# Side-chain swaps in a nanobody against an XRE-family regulator

Target, an Actinomycetes transcriptional regulator with an XRE-family helix-turn-helix domain: MPKLTLVPRTPRPPARPAPLLRDAVGAVLRAERSAQHRTLADVADAARVSLPHLSEVERGRKEPSSEVLAAICTALDLTLADLLRRTASHVAETTTAPAAPRTAPRVSLSLAA

Starting nanobody (VHH): QVQLVESGGGLVQAGGSLRLSCAASGFDFDEYSAYWYRQAPGKEREWVAAIMRLRRTTRYADSVKGRFTISRDNAKNTVYLQMNSLKPEDTAVYYCNVGNSSYPIGEDSYWGQGTQVTVSA

Co-folded model of the target and the binder:
């Protein structure tokens, strides 16, 4: 009488948890400020927000009001559409596994047919 | 295909002037802020100047403020760097690059061959 052997499926790796919206927005704003070669002080002055407030927003520690966010975007030469597009891309990238490095080939053992 | 081609470099004596050009093709240049960088032998690439896509505000590294002027001509898909009062310390290969709404400048973007600027004492 043949025994049914359950072959366990390879567990699906856990999906990376989605970042909070404020984490993603903060990361996008910080990346843009860095790409523009600007300091927190420069951008805070341009946005008319305090330096500590901008720092908290960039680190994802505060939810900025819509008005504060608009002021930061204007200071960074971003439209709201730019911010939303980049934020969506950031969330998609952090919730999916990154591409495997090209120098680490996948080794699999399979039964030859 | 995205292309950025720098030109206008050369040999100039200290105190002289050069105008660099960067011709862009293969993308919607109007949607990007433009940047100039430079790299001296044995040093890391450093930012020199920026011009923003929407407001056209300009910014400069402290070492070049008052001597260099960045500008753009969107009809020609070209960004310029006017370099005046050149010093031997400005000797470097100069590169342009662009930033877009989806990616930080310099990470996934193309770096061309650049244009050599040599300032003799």
């Amino acid at each position: 009488m043949p025994k049914l052997t359950l072959v366990p499926r390879t567990p699906r790796p856990p999906a990376r948890p989605a970042p909070l919206l404020r984490d993603a927005v903060g990361a996008v704003l910080r990346a843009e400020r860095s790409a523009q070669h600007r300091t927190l002080a420069d951008v805070a002055d341009a946005a008319r927000v305090s330096l500590p407030h901008l720092s908290e927003v960039e680190r994802g520690r505060k939810e900025p009001s819509s008005e504060v966010l608009a002021a930061i975007c204007t200071a960074l030469d971003l439209t709201l559409a730019d911010l939303l597009r980049r934020t969506a891309s950031h969330v998609a990238e952090t919730t999916t596994a990154p591409a495997a490095p090209r120098t680490a080939p996948r080794v699999s053992l399979s039964l030859a047919a | 295909q995205v292309q950025l081609v720098e030109s206008g470099g050369g040999l100039v004596q200290a105190g002289g002037s050069l105008r660099l050009s960067c011709a862009a093709s293969g993308f919607d240049f109007d949607e990007y802020s433009a940047y100039w960088y430079r790299q001296a032998p044995g040093k890391e690439r450093e930012w020199v100047a920026a011009i923003m896509r929407l407001r056209r505000t300009t910014r400069y590294a402290d070492s070049v403020k008052g001597r260099f002027t960045i500008s753009r001509d969107n009809a020609k898909n070209t960004v310029y760097l006017q370099m005046n009062s050149l010093k031997p310390e400005d000797t470097a290969v100069y590169y342009c690059n662009v930033g877009n709404s989806s990616y930080p400048i310099g990470e996934d973007s193309y770096w061309g061959q650049g244009t050599q600027v040599t300032v003799s004492a």

The site on the target comprised helical residues A31, E32, A35, Q36, D42, T74, D82, R85 and R86, and loop residues H37, R38, D77, L78 and T79. At the start, binder Y35, Y37 and W47 gathered around target H37, CDR2 lay against target D77, and CDR3 reached target D82 and R86.

Numbering runs sequentially along each chain, without an antibody scheme. All structures and binding effects here were predicted, and experiments might show something different.

## Variant 1: I105P

Binder I105, in CDR3, only grazed target A35. The I105P variant was predicted to bind more strongly than the starting design and became the running best.

Proline rested against target A31 and A35. The pose shifted, adding a salt bridge from binder R55 to target D77 and a hydrogen bond from binder S101 to target D82. The compact ring probably suited the small alanines and may have steadied the loop.

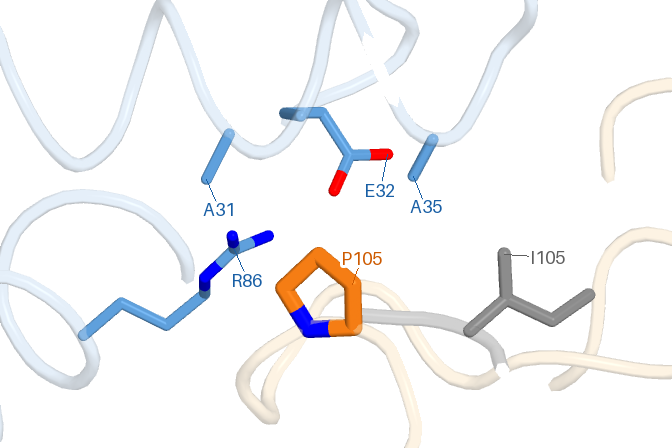
I105P near target A31, E32, A35 and R86, with the old side chain gray, the new one orange and target residues blue. In every panel, a dashed line is a polar contact in that particular model; the text follows the consensus of the predictions, so the two can differ.

## Variant 2: L54N, R55K, Y103H

In CDR2, binder L54 and R55 both made backbone hydrogen bonds to target D77, and R55 also paired with its charge. Y103, in CDR3, brushed target R86. The model suggested that these swaps left affinity far lower than before.

No reliable pose emerged, so the loss could not be traced to a particular contact or swap.

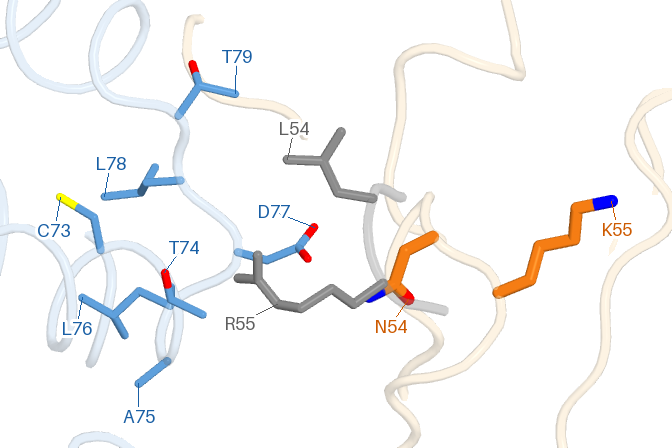
R55K and L54N laid onto the earlier pose, near target T74, D77 and T79.

## Variant 3: Y35V, M52Q, R53H

Binder Y35, in CDR1, skimmed target A35 and Q36. In CDR2, M52 lay against target Q36 and D77, while R53 formed a salt bridge with target D82. Computed binding for this trio was far weaker.

The model could not place the binder with confidence. Lost packing or the loss of arginine's charge could each have contributed.

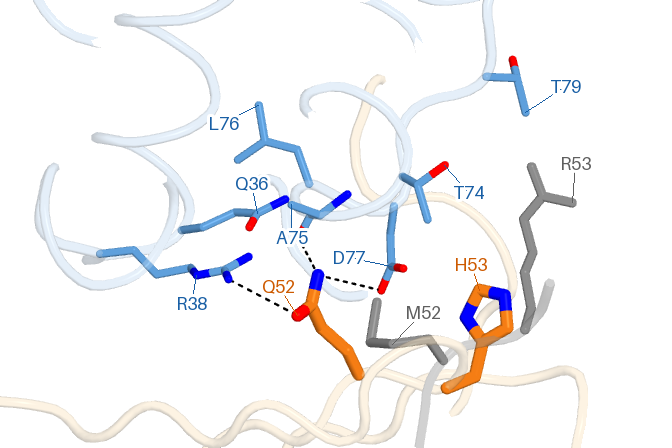
M52Q and R53H near target Q36, R38, D77 and T79.

## Variant 4: L54Y

Binder L54 leaned on target D77 and hydrogen-bonded to it through the backbone. The L54Y variant was expected to bind far more weakly than the running best.

Tyrosine kept both contacts and reached target T79, but the pose shifted and binder S101 lost its bond to target D82. The phenol's hydroxyl may have been poorly accommodated, though the contacts did not explain so large a drop.

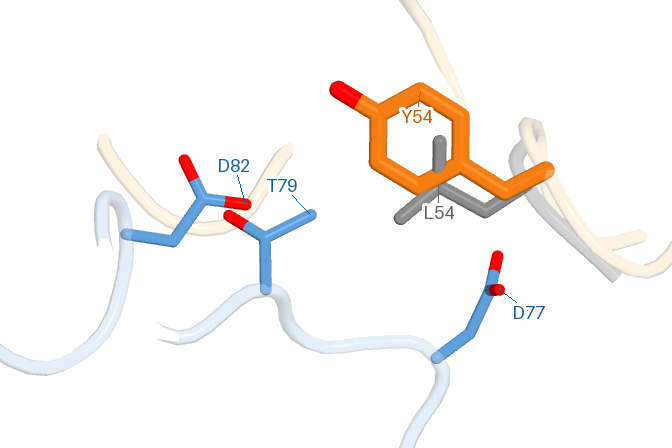
L54Y near target D77, T79 and D82, with the old binder laid onto the new pose.

## Variant 5: M52N

Binder M52 spanned target Q36 and D77. The model suggested that M52N left affinity far lower than before.

This swap alone left no trustworthy pose. Asparagine was probably too short and polar to replace methionine's flexible packing between two segments of the target.

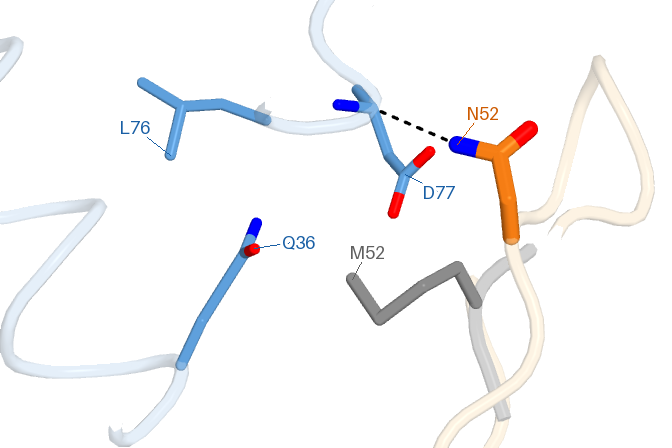
M52N near target Q36, L76 and D77.

## Variant 6: S101W

Binder S101, in CDR3, hydrogen-bonded to target D82 and, through its backbone, to target R86. For S101W, the computation gave weaker binding.

Tryptophan made only glancing contact with R86. The pose moved, binder S102 lost its bond to target D82, and binder P105 left target A31. The bulky indole probably pushed the loop out of position.

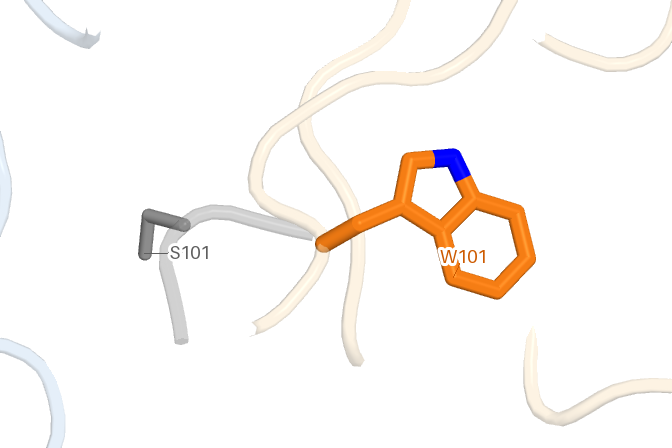
S101W with the old binder laid onto the new pose and no target residue close enough to draw.

## Variant 7: S101P

The same serine, bonded to target D82 and R86, was next swapped for proline. The S101P variant was predicted to bind more strongly than the running best and replaced it.

Proline gave up the D82 bond but kept the backbone bond to R86. Its ring may have held CDR3 in a suitable shape, outweighing the loss of the hydroxyl.

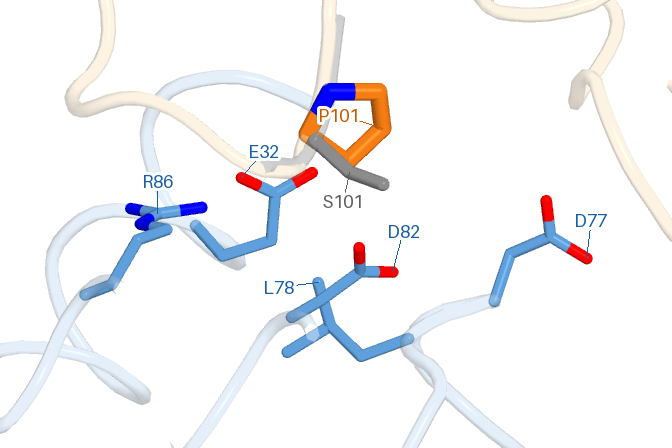
S101P near target E32, D82 and R86.

## Variant 8: R55Q, G99R, S109E

Binder R55 touched target T74 and held target D77 by a salt bridge and a backbone bond. G99 and S109, in CDR3, had no lasting target contact. The model suggested that these swaps left affinity higher than before, and all three were carried forward.

Q55 hydrogen-bonded to D77 and the T74 backbone. R99 formed a salt bridge with target E32, though near the like charge of target R86, and E109 made no steady contact. Binder R59 lost its links to target H37 and D42. The E32 pairing plausibly helped, but this variant could not separate the swaps.

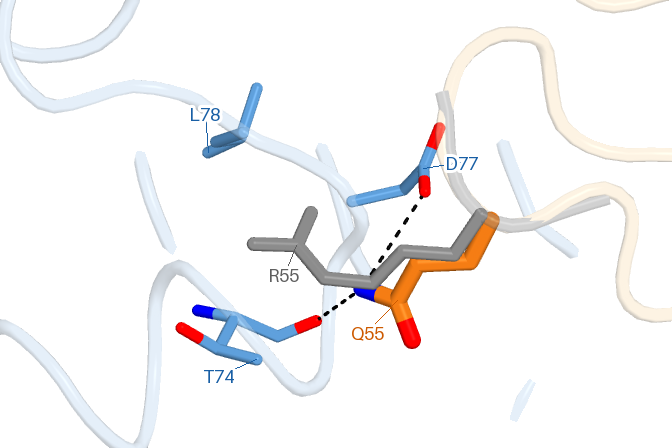
R55Q near target T74, D77 and L78.

## Variant 9: R53K, L54N, R59Y

Binder R53 paired with target D82, and L54 lay on target D77. R59, also in CDR2, bonded to the target Q36 backbone and rested against target R38. Binding was computed to be weaker with these swaps.

K53 and N54 kept their predecessors' contacts, while Y59 exchanged the Q36 bond for one to R38. Binder Q55 lost its hydrogen bonds to target T74 and D77, which may have outweighed any relief of repulsion near R38.

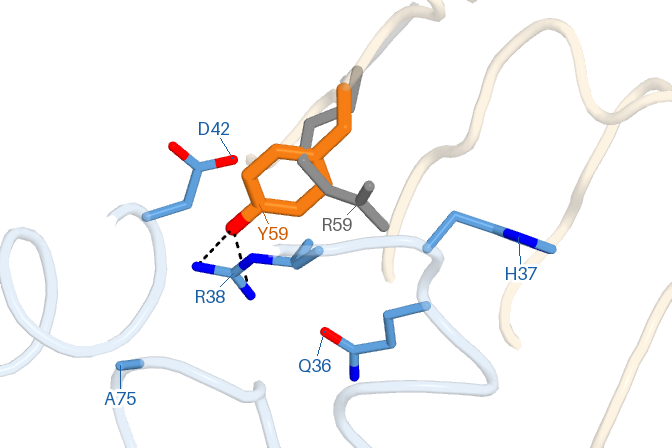
R59Y near target Q36, H37, R38 and D42.

## Variant 10: R53K

Binder R53, with its salt bridge to target D82 and backbone bond to target D77, was now swapped alone. The R53K variant was expected to bind on par with the running best and was not kept.

Lysine preserved both contacts, suggesting that either long cation would serve. The preceding loss therefore probably involved L54N, R59Y or the combination.

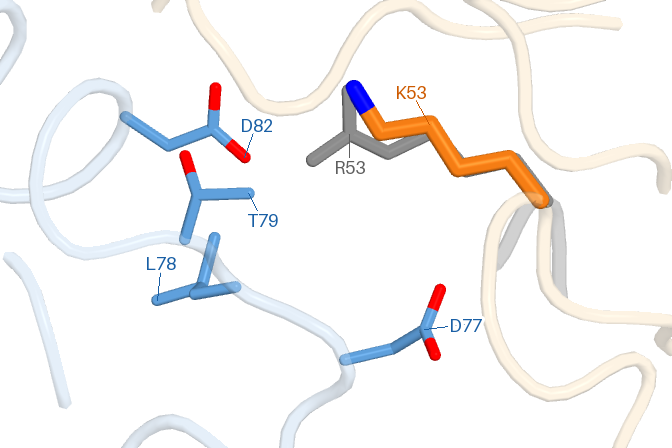
R53K near target D77, T79 and D82.

## Variant 11: P104G

Binder P104, in CDR3, lightly touched target R86. The model suggested that P104G left affinity about where it was, so proline stayed.

Glycine grazed target R85 and R86, and binder S102 gained a backbone bond to R85. Added flexibility may have offset that bond.

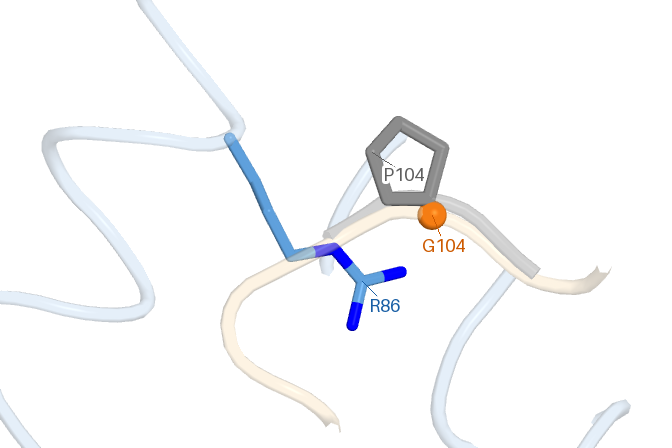
P104G near target R86.

## Variant 12: Y35I, R53N, R99W

Binder Y35 sat against target H37, while R53 and R99 paired with target D82 and E32, respectively. The computation gave far weaker binding for this set.

No dependable pose was found. Removing two salt-bridging charges and an aromatic contact was a likely cause, with each swap's share unknown.

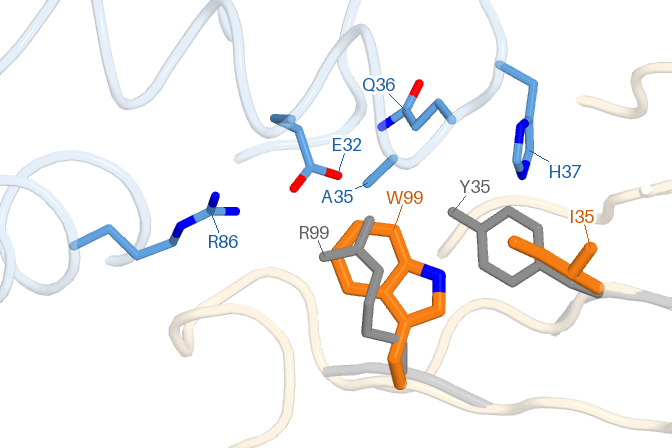
R99W and Y35I laid onto the earlier pose, near target E32, H37 and R86.

## Variant 13: D30S, Q55N, S102A

Binder D30, in CDR1, had no steady target contact. Q55 hydrogen-bonded to target T74 and D77, and S102 to target D82. The variant was predicted to bind about as well as the running best, which was retained.

The shorter N55 held D77 but lost T74, and A102 could not replace serine's hydrogen bond. Neither lost bond appeared essential, although the swaps might have compensated for each other.

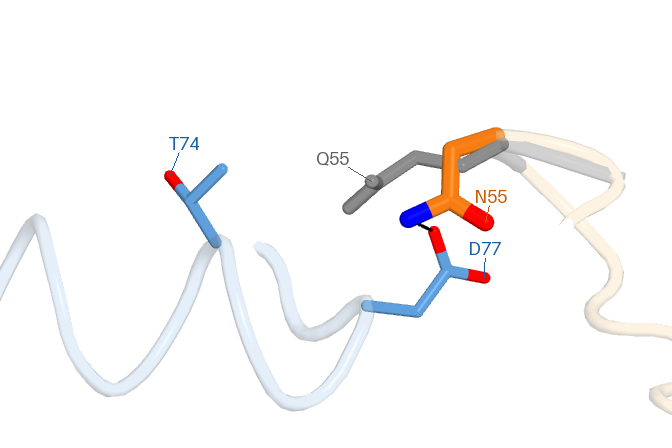
Q55N near target T74 and D77.

## Variant 14: L54D

Binder L54 lay directly against target D77. The model suggested that L54D left affinity lower than before.

Aspartate set one negative charge beside another and lost leucine's packing and backbone bond. Binder Q55 also lost its hydrogen bonds. Repulsion probably unsettled CDR2, despite new salt bridges from binder R53 to target D77 and binder R59 to target D42.

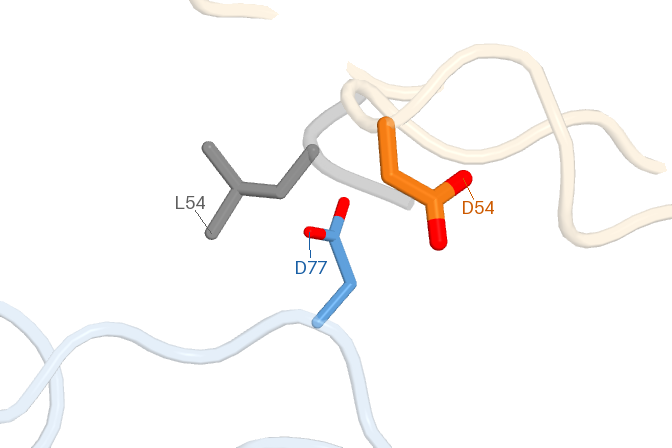
L54D near target D77, with the old binder laid onto the new pose.

## Variant 15: L54F

The same leucine on target D77 was swapped for phenylalanine. Computed binding for L54F was essentially unaltered, and leucine stayed.

The ring kept the D77 contacts and reached target T79. Binder Q55 lost one bond to D77, while binder R59 regained target H37 and D42. Ring size alone thus seemed not to explain L54Y, though that swap was made in an earlier design.

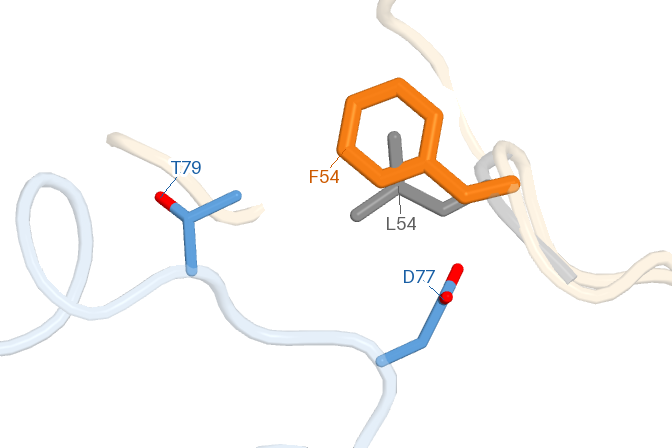
L54F near target D77 and T79.

## Variant 16: Q55R

Binder Q55, hydrogen-bonded to target T74 and D77, was returned to arginine. The Q55R variant was expected to bind on par with the running best, so glutamine stayed.

Arginine lay against T74 and kept the backbone bond to D77. This reversal suggested that the gain in variant 8 came mainly from G99R, S109E or both, with R99 the likelier source given its salt bridge.

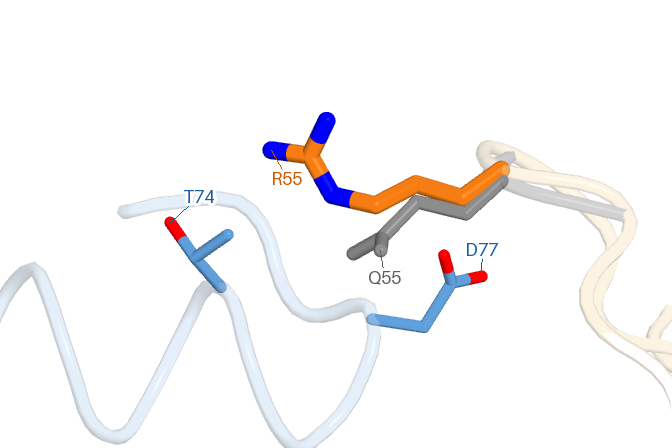
Q55R near target T74 and D77.

## Final design: R55Q, G99R, S101P, I105P, S109E

Variant 8 was the overall best, with a confidently modelled interface and far stronger predicted binding than the start.

Final sequence: QVQLVESGGGLVQAGGSLRLSCAASGFDFDEYSAYWYRQAPGKEREWVAAIMRLQRTTRYADSVKGRFTISRDNAKNTVYLQMNSLKPEDTAVYYCNVRNPSYPPGEDEYWGQGTQVTVSA

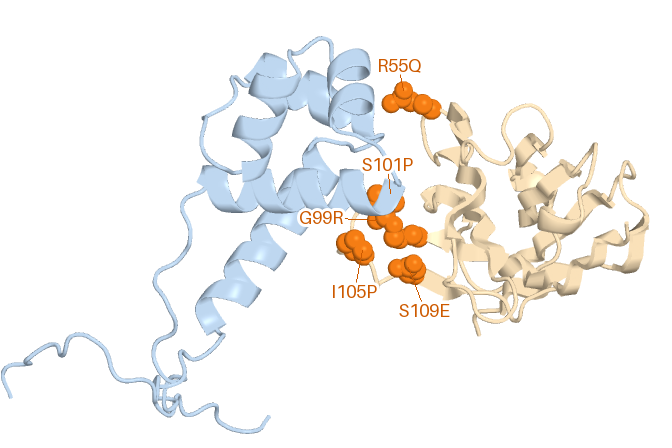
The final complex, with the target pale blue, the binder pale orange and side chains that differ from the start as orange spheres.

## What the predictions favored

The favored binder held target H37 with aromatic Y35, Y37 and W47, although none was swapped alone. In CDR2, the predictions favored methionine at 52 across target Q36 and D77, arginine or lysine at 53 facing target D82, and leucine or phenylalanine at 54. Position 55 accepted glutamine or arginine, both keeping a backbone bond to target D77.

In CDR3, they favored proline at 101, bonded through its backbone to target R86, and proline at 105 against target A35. Arginine at 99, opposite target E32, probably helped but was never isolated.

The swaps to avoid, by these predictions, were asparagine at 52, aspartate or tyrosine at 54, and tryptophan at 101, along with combinations that stripped the positive charges facing target E32 and D82 or broke CDR2's backbone bonds to target D77.